The target is the Fe-S metabolism associated protein SufE from Gallaecimonas.

Target sequence: MSLFDDFAAERHFEGRTRFLLGLARSLPALADRQPEDQVSGCEAKTWLRVAVVDDKLDLHGDSEARIVKGLMALLFSLYQGQPLALARHIDARAEFERVGLAQFLSPSRANGLYAMLAKIHGELD

Starting nanobody, numbered sequentially along the chain: EVQLLESGGGEVQPGGSLRLSCAASGFTLSSYFVSWYRQAPGKQREWVSTISTNGAIGYAESVKGRFTISRDNAKNTLYLQMSSLRAEDTAVYYCARQGYIFDPAYINSLDVWGQGTLVTVKP

Backbone model:
């Protein structure tokens, strides 16, 4: 069962919030943050490093906001380790809509999520 | 028990076609990224194709335009339709499921593999 399915199975706002905060613990910290890792458009300071190793995405990231780390973990569940030939076709917006993620988030959190998504796809062009 | 079982391999002439099946049990196939890999004698296992949870599809360059991955959610089965087969397509074909793990040490997180099915393209 996907992380998106697990998120959708939480019936309440508080349960979904706890789920995302719990996911944040699974995301390793980004120890050597660089200015180019910074994600513009996020209210909280957020770093996302998009690298390619052996034609596959190699993603690392961190954020000062734990909820954003949780969102990052959800996003990574779609892209991490994927061949570029697949990754450029992934429709993350369809998953966000399917599980009601965009409706759950505040506008600033949703903007941050889409900024992170845009950064990933910017490396896939 | 979580299992993947491939079938449909066999001998075929160059230019021929085969359809491979991968029956999943113990989990819902559409809830995971699922892939075909292959391994020719003496070579490393190589990626062939993947279908994502929401239907995004990728192909290795060596098979693009000749192979088609698909999924039948009602039968919980993954397929690989192979056409215009060549000698270099001779291999054991495996299906695999991507696991949940986000630890960087598990970047290639294929956690369940089938036993494989042999495809031989005769000269």

Every structure and binding outcome here was predicted by computation, and none was measured.

## Mutant 1: T53V/Y100F

The predicted interaction of the T53V/Y100F mutant lost much of its strength against the starting design, which remained the parent. In CDR2, T53 had only grazed target L78, whereas Y100 in CDR3 had packed against target M1, S2 and L3 and hydrogen-bonded to their backbone. The mutant could not be placed reliably. Losing the tyrosine hydroxyl may have mattered, but valine's effect cannot be separated from it.

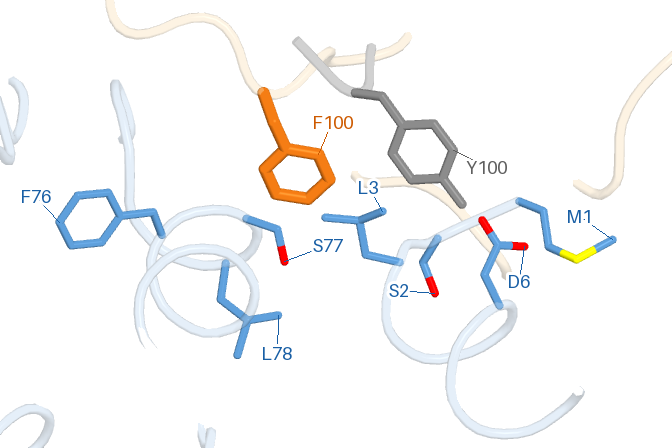
Y100F overlaid on the parent's pose near target M1, S2 and L3, with the old side chain gray, the new one orange and target residues blue. Dashes in these pictures mark polar contacts in a single prediction; the text goes by what most predictions agree on, which may be fewer bonds.

## Mutant 2: F33P/I107G

With F33P/I107G in place, predicted binding fell sharply. F33 in CDR1 had rested on target L78, Q82, L86 and I90, a largely hydrophobic patch, while I107 in CDR3 had brushed target Q80. No dependable complex emerged. Proline removes the aromatic ring and constrains the backbone, and glycine loosens a loop, so either could have contributed.

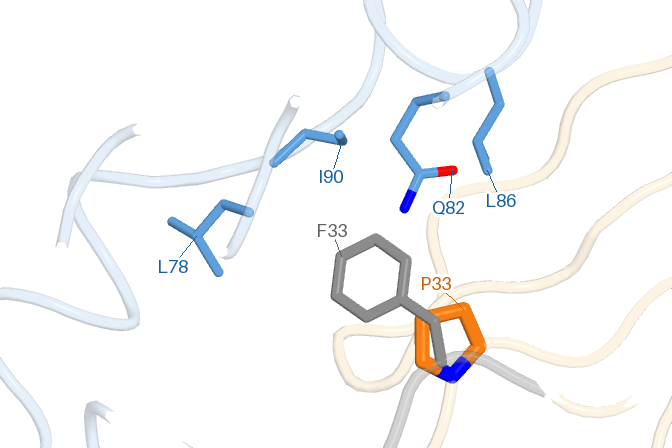
F33P beside target L78, Q82, L86 and I90.

## Mutant 3: P104G

In silico, P104G raised affinity greatly, and this mutant became the parent. P104 in CDR3 had made no lasting contact, and glycine only skimmed target S26 and P28. Nearby, however, binder Y106 gained packing against target L27, P28 and F76, although binder Y100 lost its hydrogen bond to the target M1 backbone. Removing the rigid proline probably let the loop settle differently against the target.

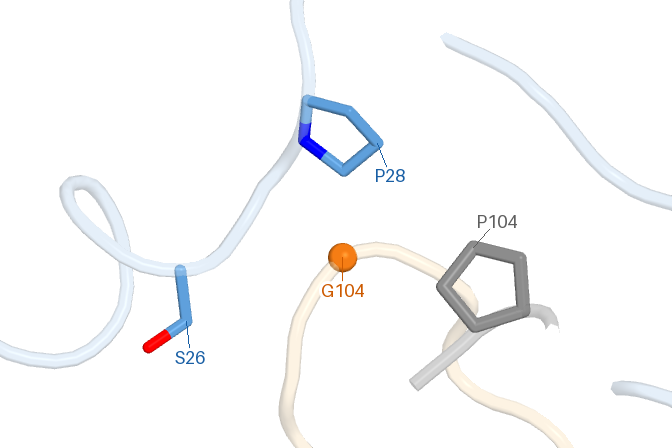
P104G near target S26 and P28, with the old binder overlaid on the new pose.

## Mutant 4: S31W/Y59V

Modelled binding went down steeply with S31W/Y59V. S31 in CDR1 had lightly touched target M1 and S2, while tryptophan packed against M1 and formed a backbone-to-backbone hydrogen bond with it. Position 59 in CDR2 stayed in marginal contact with target A85. These contacts do not explain the loss, a reminder that added contacts need not improve a design.

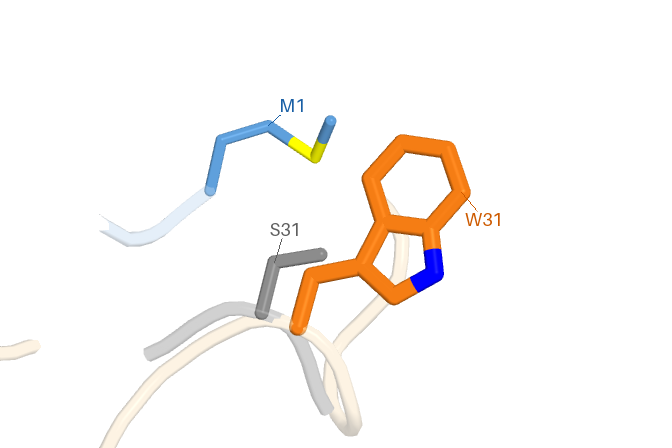
S31W beside target M1.

## Mutant 5: Y100F/N108G

The Y100F/N108G mutant made a far weaker predicted interaction than the parent. F100 kept the packing against target L3 and added L23, while G108 in CDR3 gave up faint contacts with target Q80, G81 and Q82. Binder F33 gained target L78, but binder Y106 lost target L27, P28 and F76. The packing that had come with P104G was thus undone, suggesting that one or both replacements shifted the loop.

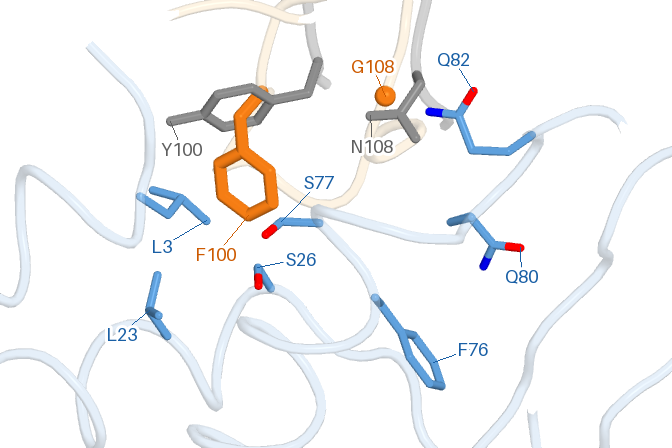
Y100F and N108G with target L3, L23, F76, Q80 and Q82.

## Mutant 6: F33V/Y100I

With F33V/Y100I, the nanobody was expected to bind much less avidly. In the parent, F33 lay against target Q82 and L86, and Y100 against target L3. The mutant had no convincing placement. Smaller, branched side chains may not reach the surfaces that these rings covered, though neither replacement was tested alone.

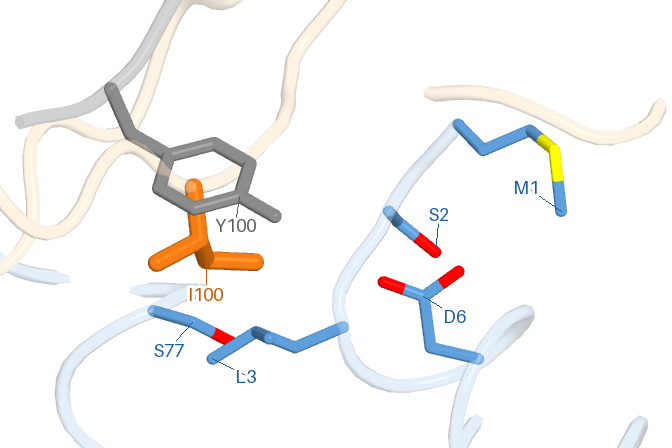
Y100I among target M1, S2, L3, D6 and S77.

## Mutant 7: G58V/F102Q

With G58V/F102Q in place, computed binding fell a long way. G58 in CDR2 had sat at the edge of target A85 and L86, and F102 in CDR3 had packed against target L3 and A73. The mutant's binding mode was uncertain. Valine may have crowded a tight spot, or polar glutamine may have suited its nonpolar surroundings poorly.

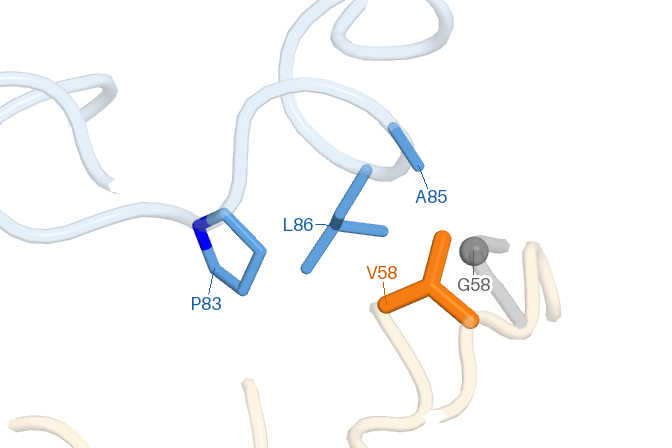
G58V near target P83, A85 and L86.

## Mutant 8: Q98Y

In silico, Q98Y lowered affinity substantially. Q98 in CDR3 had hydrogen-bonded to target Q82, and tyrosine merely packed against that residue. Because this replacement stood alone, the loss belongs to position 98. The site appears to favor a well-placed amide partner over a bulky ring.

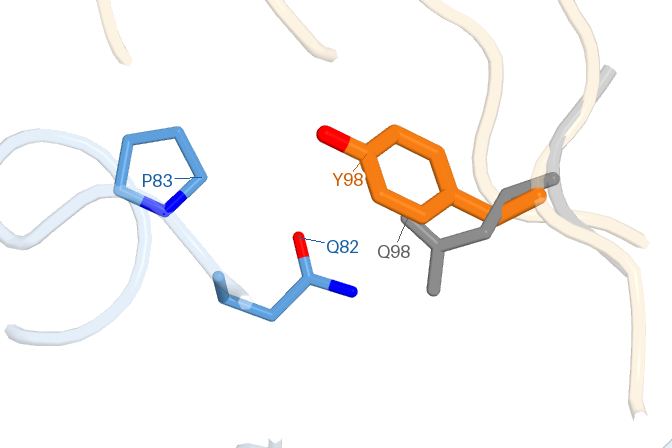
Q98Y beside target Q82 and P83.

## Mutant 9: G58A/Y106R

Predicted binding went far down with G58A/Y106R. Binder Y106 had hydrogen-bonded to the backbone of target L23 and L27 and nestled among S26, L27, P28, A73, F76 and Q80. Binder G58 had scarcely reached target A85 and L86. No reliable pose was found. Charged arginine may fit the partly hydrophobic site badly, although the added methyl group at 58 could also be responsible.

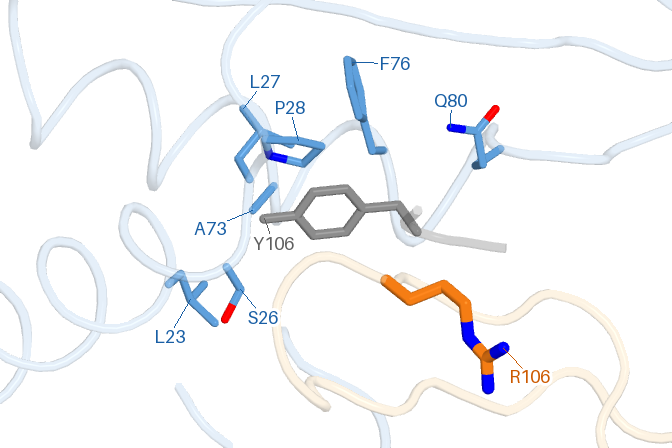
Y106R among target L23, L27, P28, F76 and Q80.

## Mutant 10: A56V/F102Y

With A56V/F102Y, the binder was predicted to hold the target far less avidly. V56 in CDR2 retained alanine's contacts with target H89 and I90, and framework W47 gained packing against target L86. Binder Y102 made no stable contact, where phenylalanine had met target L3 and A73. This mutant alone could not distinguish extra bulk at 56 from lost packing at 102.

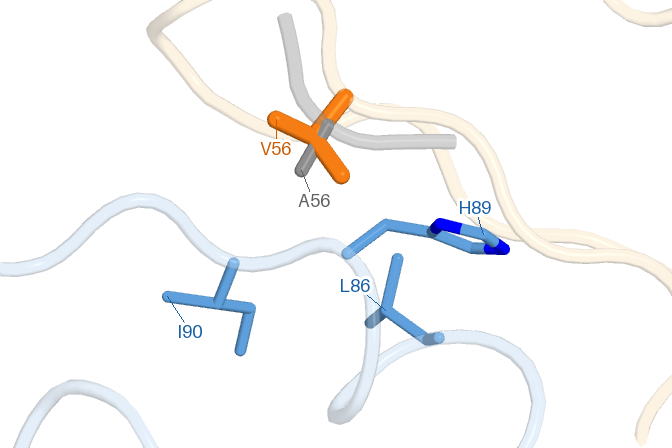
A56V beside target L86, H89 and I90.

## Mutant 11: F33R

The modelled interaction of the F33R mutant lost a great deal of strength against the parent. Binder F33 had covered target Q82 and L86, and with arginine the complex could not be modelled with confidence. This single replacement suggests that the patch needs a nonpolar ring, consistent with the mutants carrying proline or valine there.

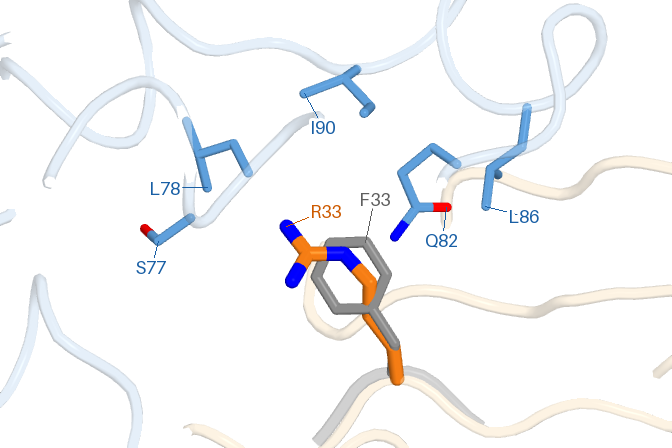
F33R near target L78, Q82, L86 and I90.

## Mutant 12: Y32F/A56E

With Y32F/A56E in place, predicted binding dropped heavily. Y32 in CDR1 had hydrogen-bonded to the target M1 backbone, and binder A56 had fitted against target H89 and I90. The mutant found no clear position on the target. Either the missing hydroxyl at 32 or the larger, charged side chain at 56 could account for this.

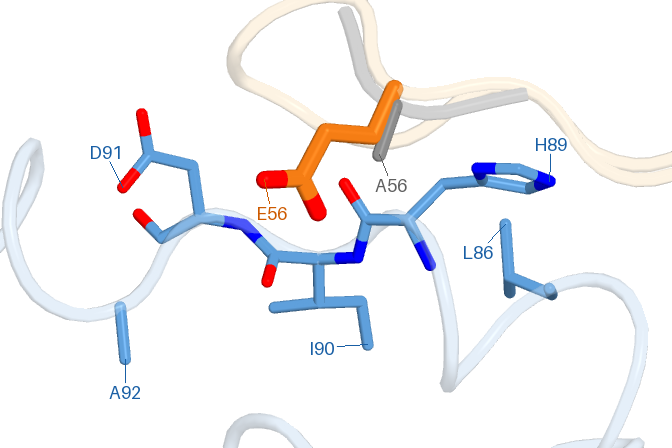
A56E overlaid on the parent's pose near target H89, I90 and D91.

## Mutant 13: F102Y/Y106H

In silico, F102Y/Y106H raised affinity, and both replacements joined P104G in the new parent. Binder F102 had contacted target L3 and A73, and binder Y106 a broad site around target L27, P28 and F76. Neither new residue touched the target consistently, so the contacts leave the gain unexplained. Still, Y102 was evidently tolerable in this pairing, which casts suspicion on A56V in mutant 10.

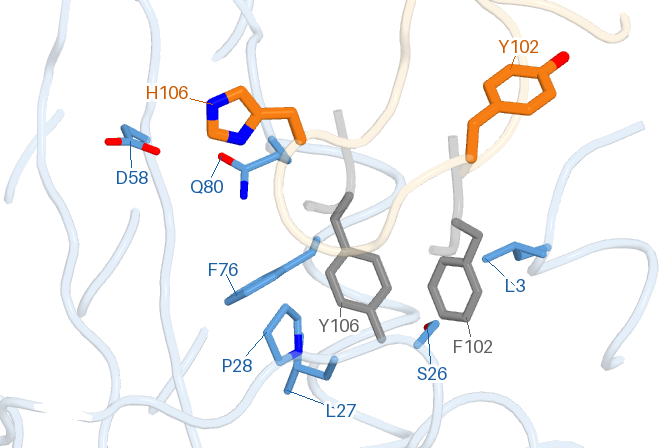
F102Y and Y106H with target L3, L27, P28, F76 and Q80.

## Mutant 14: A105G

Computed binding stayed about level with A105G, and the parent was kept. This CDR3 position exchanged a glancing contact with target P28 for one with S26. Binder N108 gained a hydrogen bond to the target F76 backbone and packing against S77, without evident benefit. The alanine methyl group seemed to matter little.

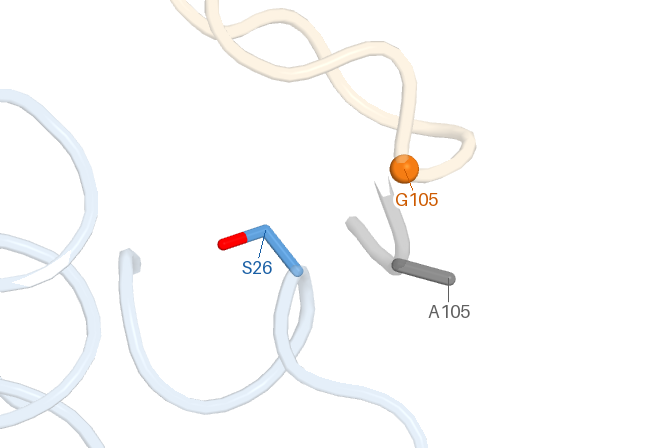
A105G near target S26, with the old binder overlaid on the new pose.

## Mutant 15: S31G/Y59F

With S31G/Y59F, the nanobody was expected to bind much as before, so neither replacement was carried forward. Binder position 31 still grazed target M1 and S2, and position 59 target A85, while binder N108 gained a hydrogen bond to the target F76 backbone. These peripheral sites apparently accepted modest trimming, unlike the larger shape changes of S31W/Y59V.

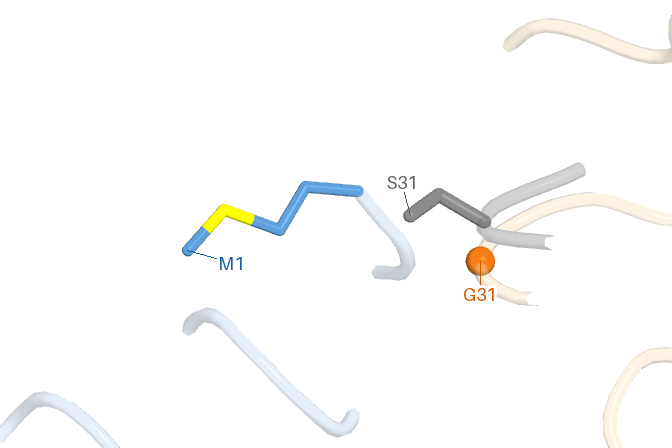
S31G beside target M1.

## Mutant 16: T50L/G58P

The T50L/G58P mutant made a much weaker predicted interaction than the parent. T50 in CDR2 had packed against target L86, with binder G58 just touching target A85 and L86. No trustworthy arrangement was obtained. Leucine may have been too large for the space, and proline may have distorted the backbone.

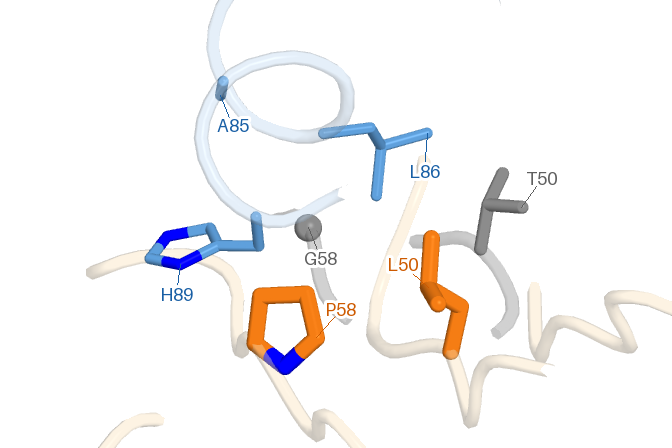
T50L and G58P near target A85, L86 and H89.

## Mutant 17: T50L/Y100I

With T50L/Y100I in place, modelled binding fell steeply. The replacements altered the binder residues resting on target L86 and L3, respectively, and the mutant's pose was unresolved. Each had already appeared in another strongly unfavorable pair, which makes both suspect without isolating either.

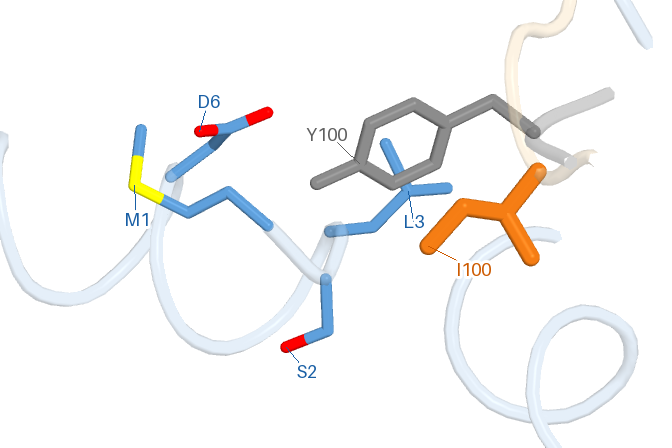
Y100I overlaid on the parent's pose near target M1, S2, L3 and D6.

## Mutant 18: F33P/A105G

In silico, F33P/A105G lowered affinity greatly. Binder F33 had lain against target Q82 and L86, whereas binder A105 had hardly met target P28. The mutant could not be positioned with confidence. Since A105G alone was roughly neutral in the same parent, F33P was the likely cause.

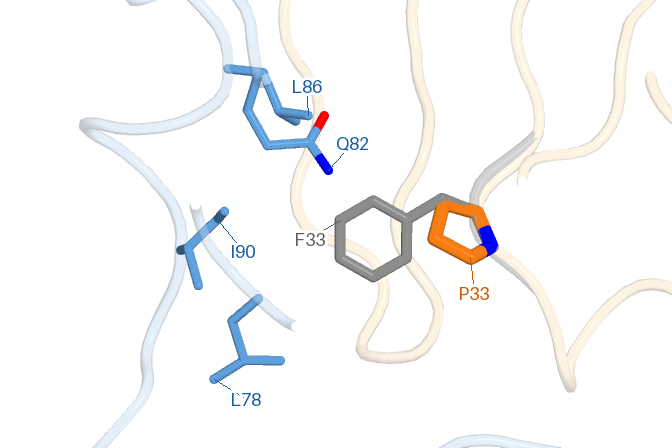
F33P overlaid on the parent's pose near target L78, Q82, L86 and I90.

## The final design

The best design was mutant 13, carrying F102Y/P104G/Y106H. Its predicted binding was far better than that of the start, and its interface was modelled with moderate confidence.

Final sequence: EVQLLESGGGEVQPGGSLRLSCAASGFTLSSYFVSWYRQAPGKQREWVSTISTNGAIGYAESVKGRFTISRDNAKNTLYLQMSSLRAEDTAVYYCARQGYIYDGAHINSLDVWGQGTLVTVKP

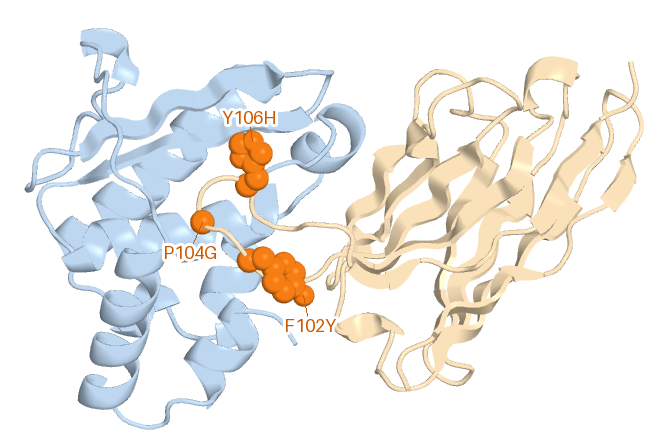
The whole final complex, with the target pale blue, the binder pale orange and the side chains that differ from the start as orange spheres.

## What the predictions favor

The predictions favor a binder that covers the target surface from Q82 to I90. This calls for a nonpolar ring at binder position 33 against target Q82 and L86, supported by framework W47 against target P83 and A85. Small binder residues seem to suit the surrounding space: T50 against target L86, A56 against target H89 and I90, and G58 nearby, although these three were changed only in paired replacements.

Among the polar contacts, the best supported is the hydrogen bond from binder Q98 to target Q82. The final model also has binder N54 bonding to target E95, and binder N108 to the backbone of target Q80, a residue against which binder I107 packs. Tyrosine remains the preferred residue at binder position 100, against target L3. Further along CDR3, the predictions favor flexible glycine over proline at 104, and the Y102/H106 pair despite its lack of stable contacts.

The clearest things to avoid are arginine or proline at binder position 33 and tyrosine at 98. Paired replacements also argue, less directly, against enlarging positions 50, 56 or 58, replacing Y100, or placing glutamine at 102 or arginine at 106.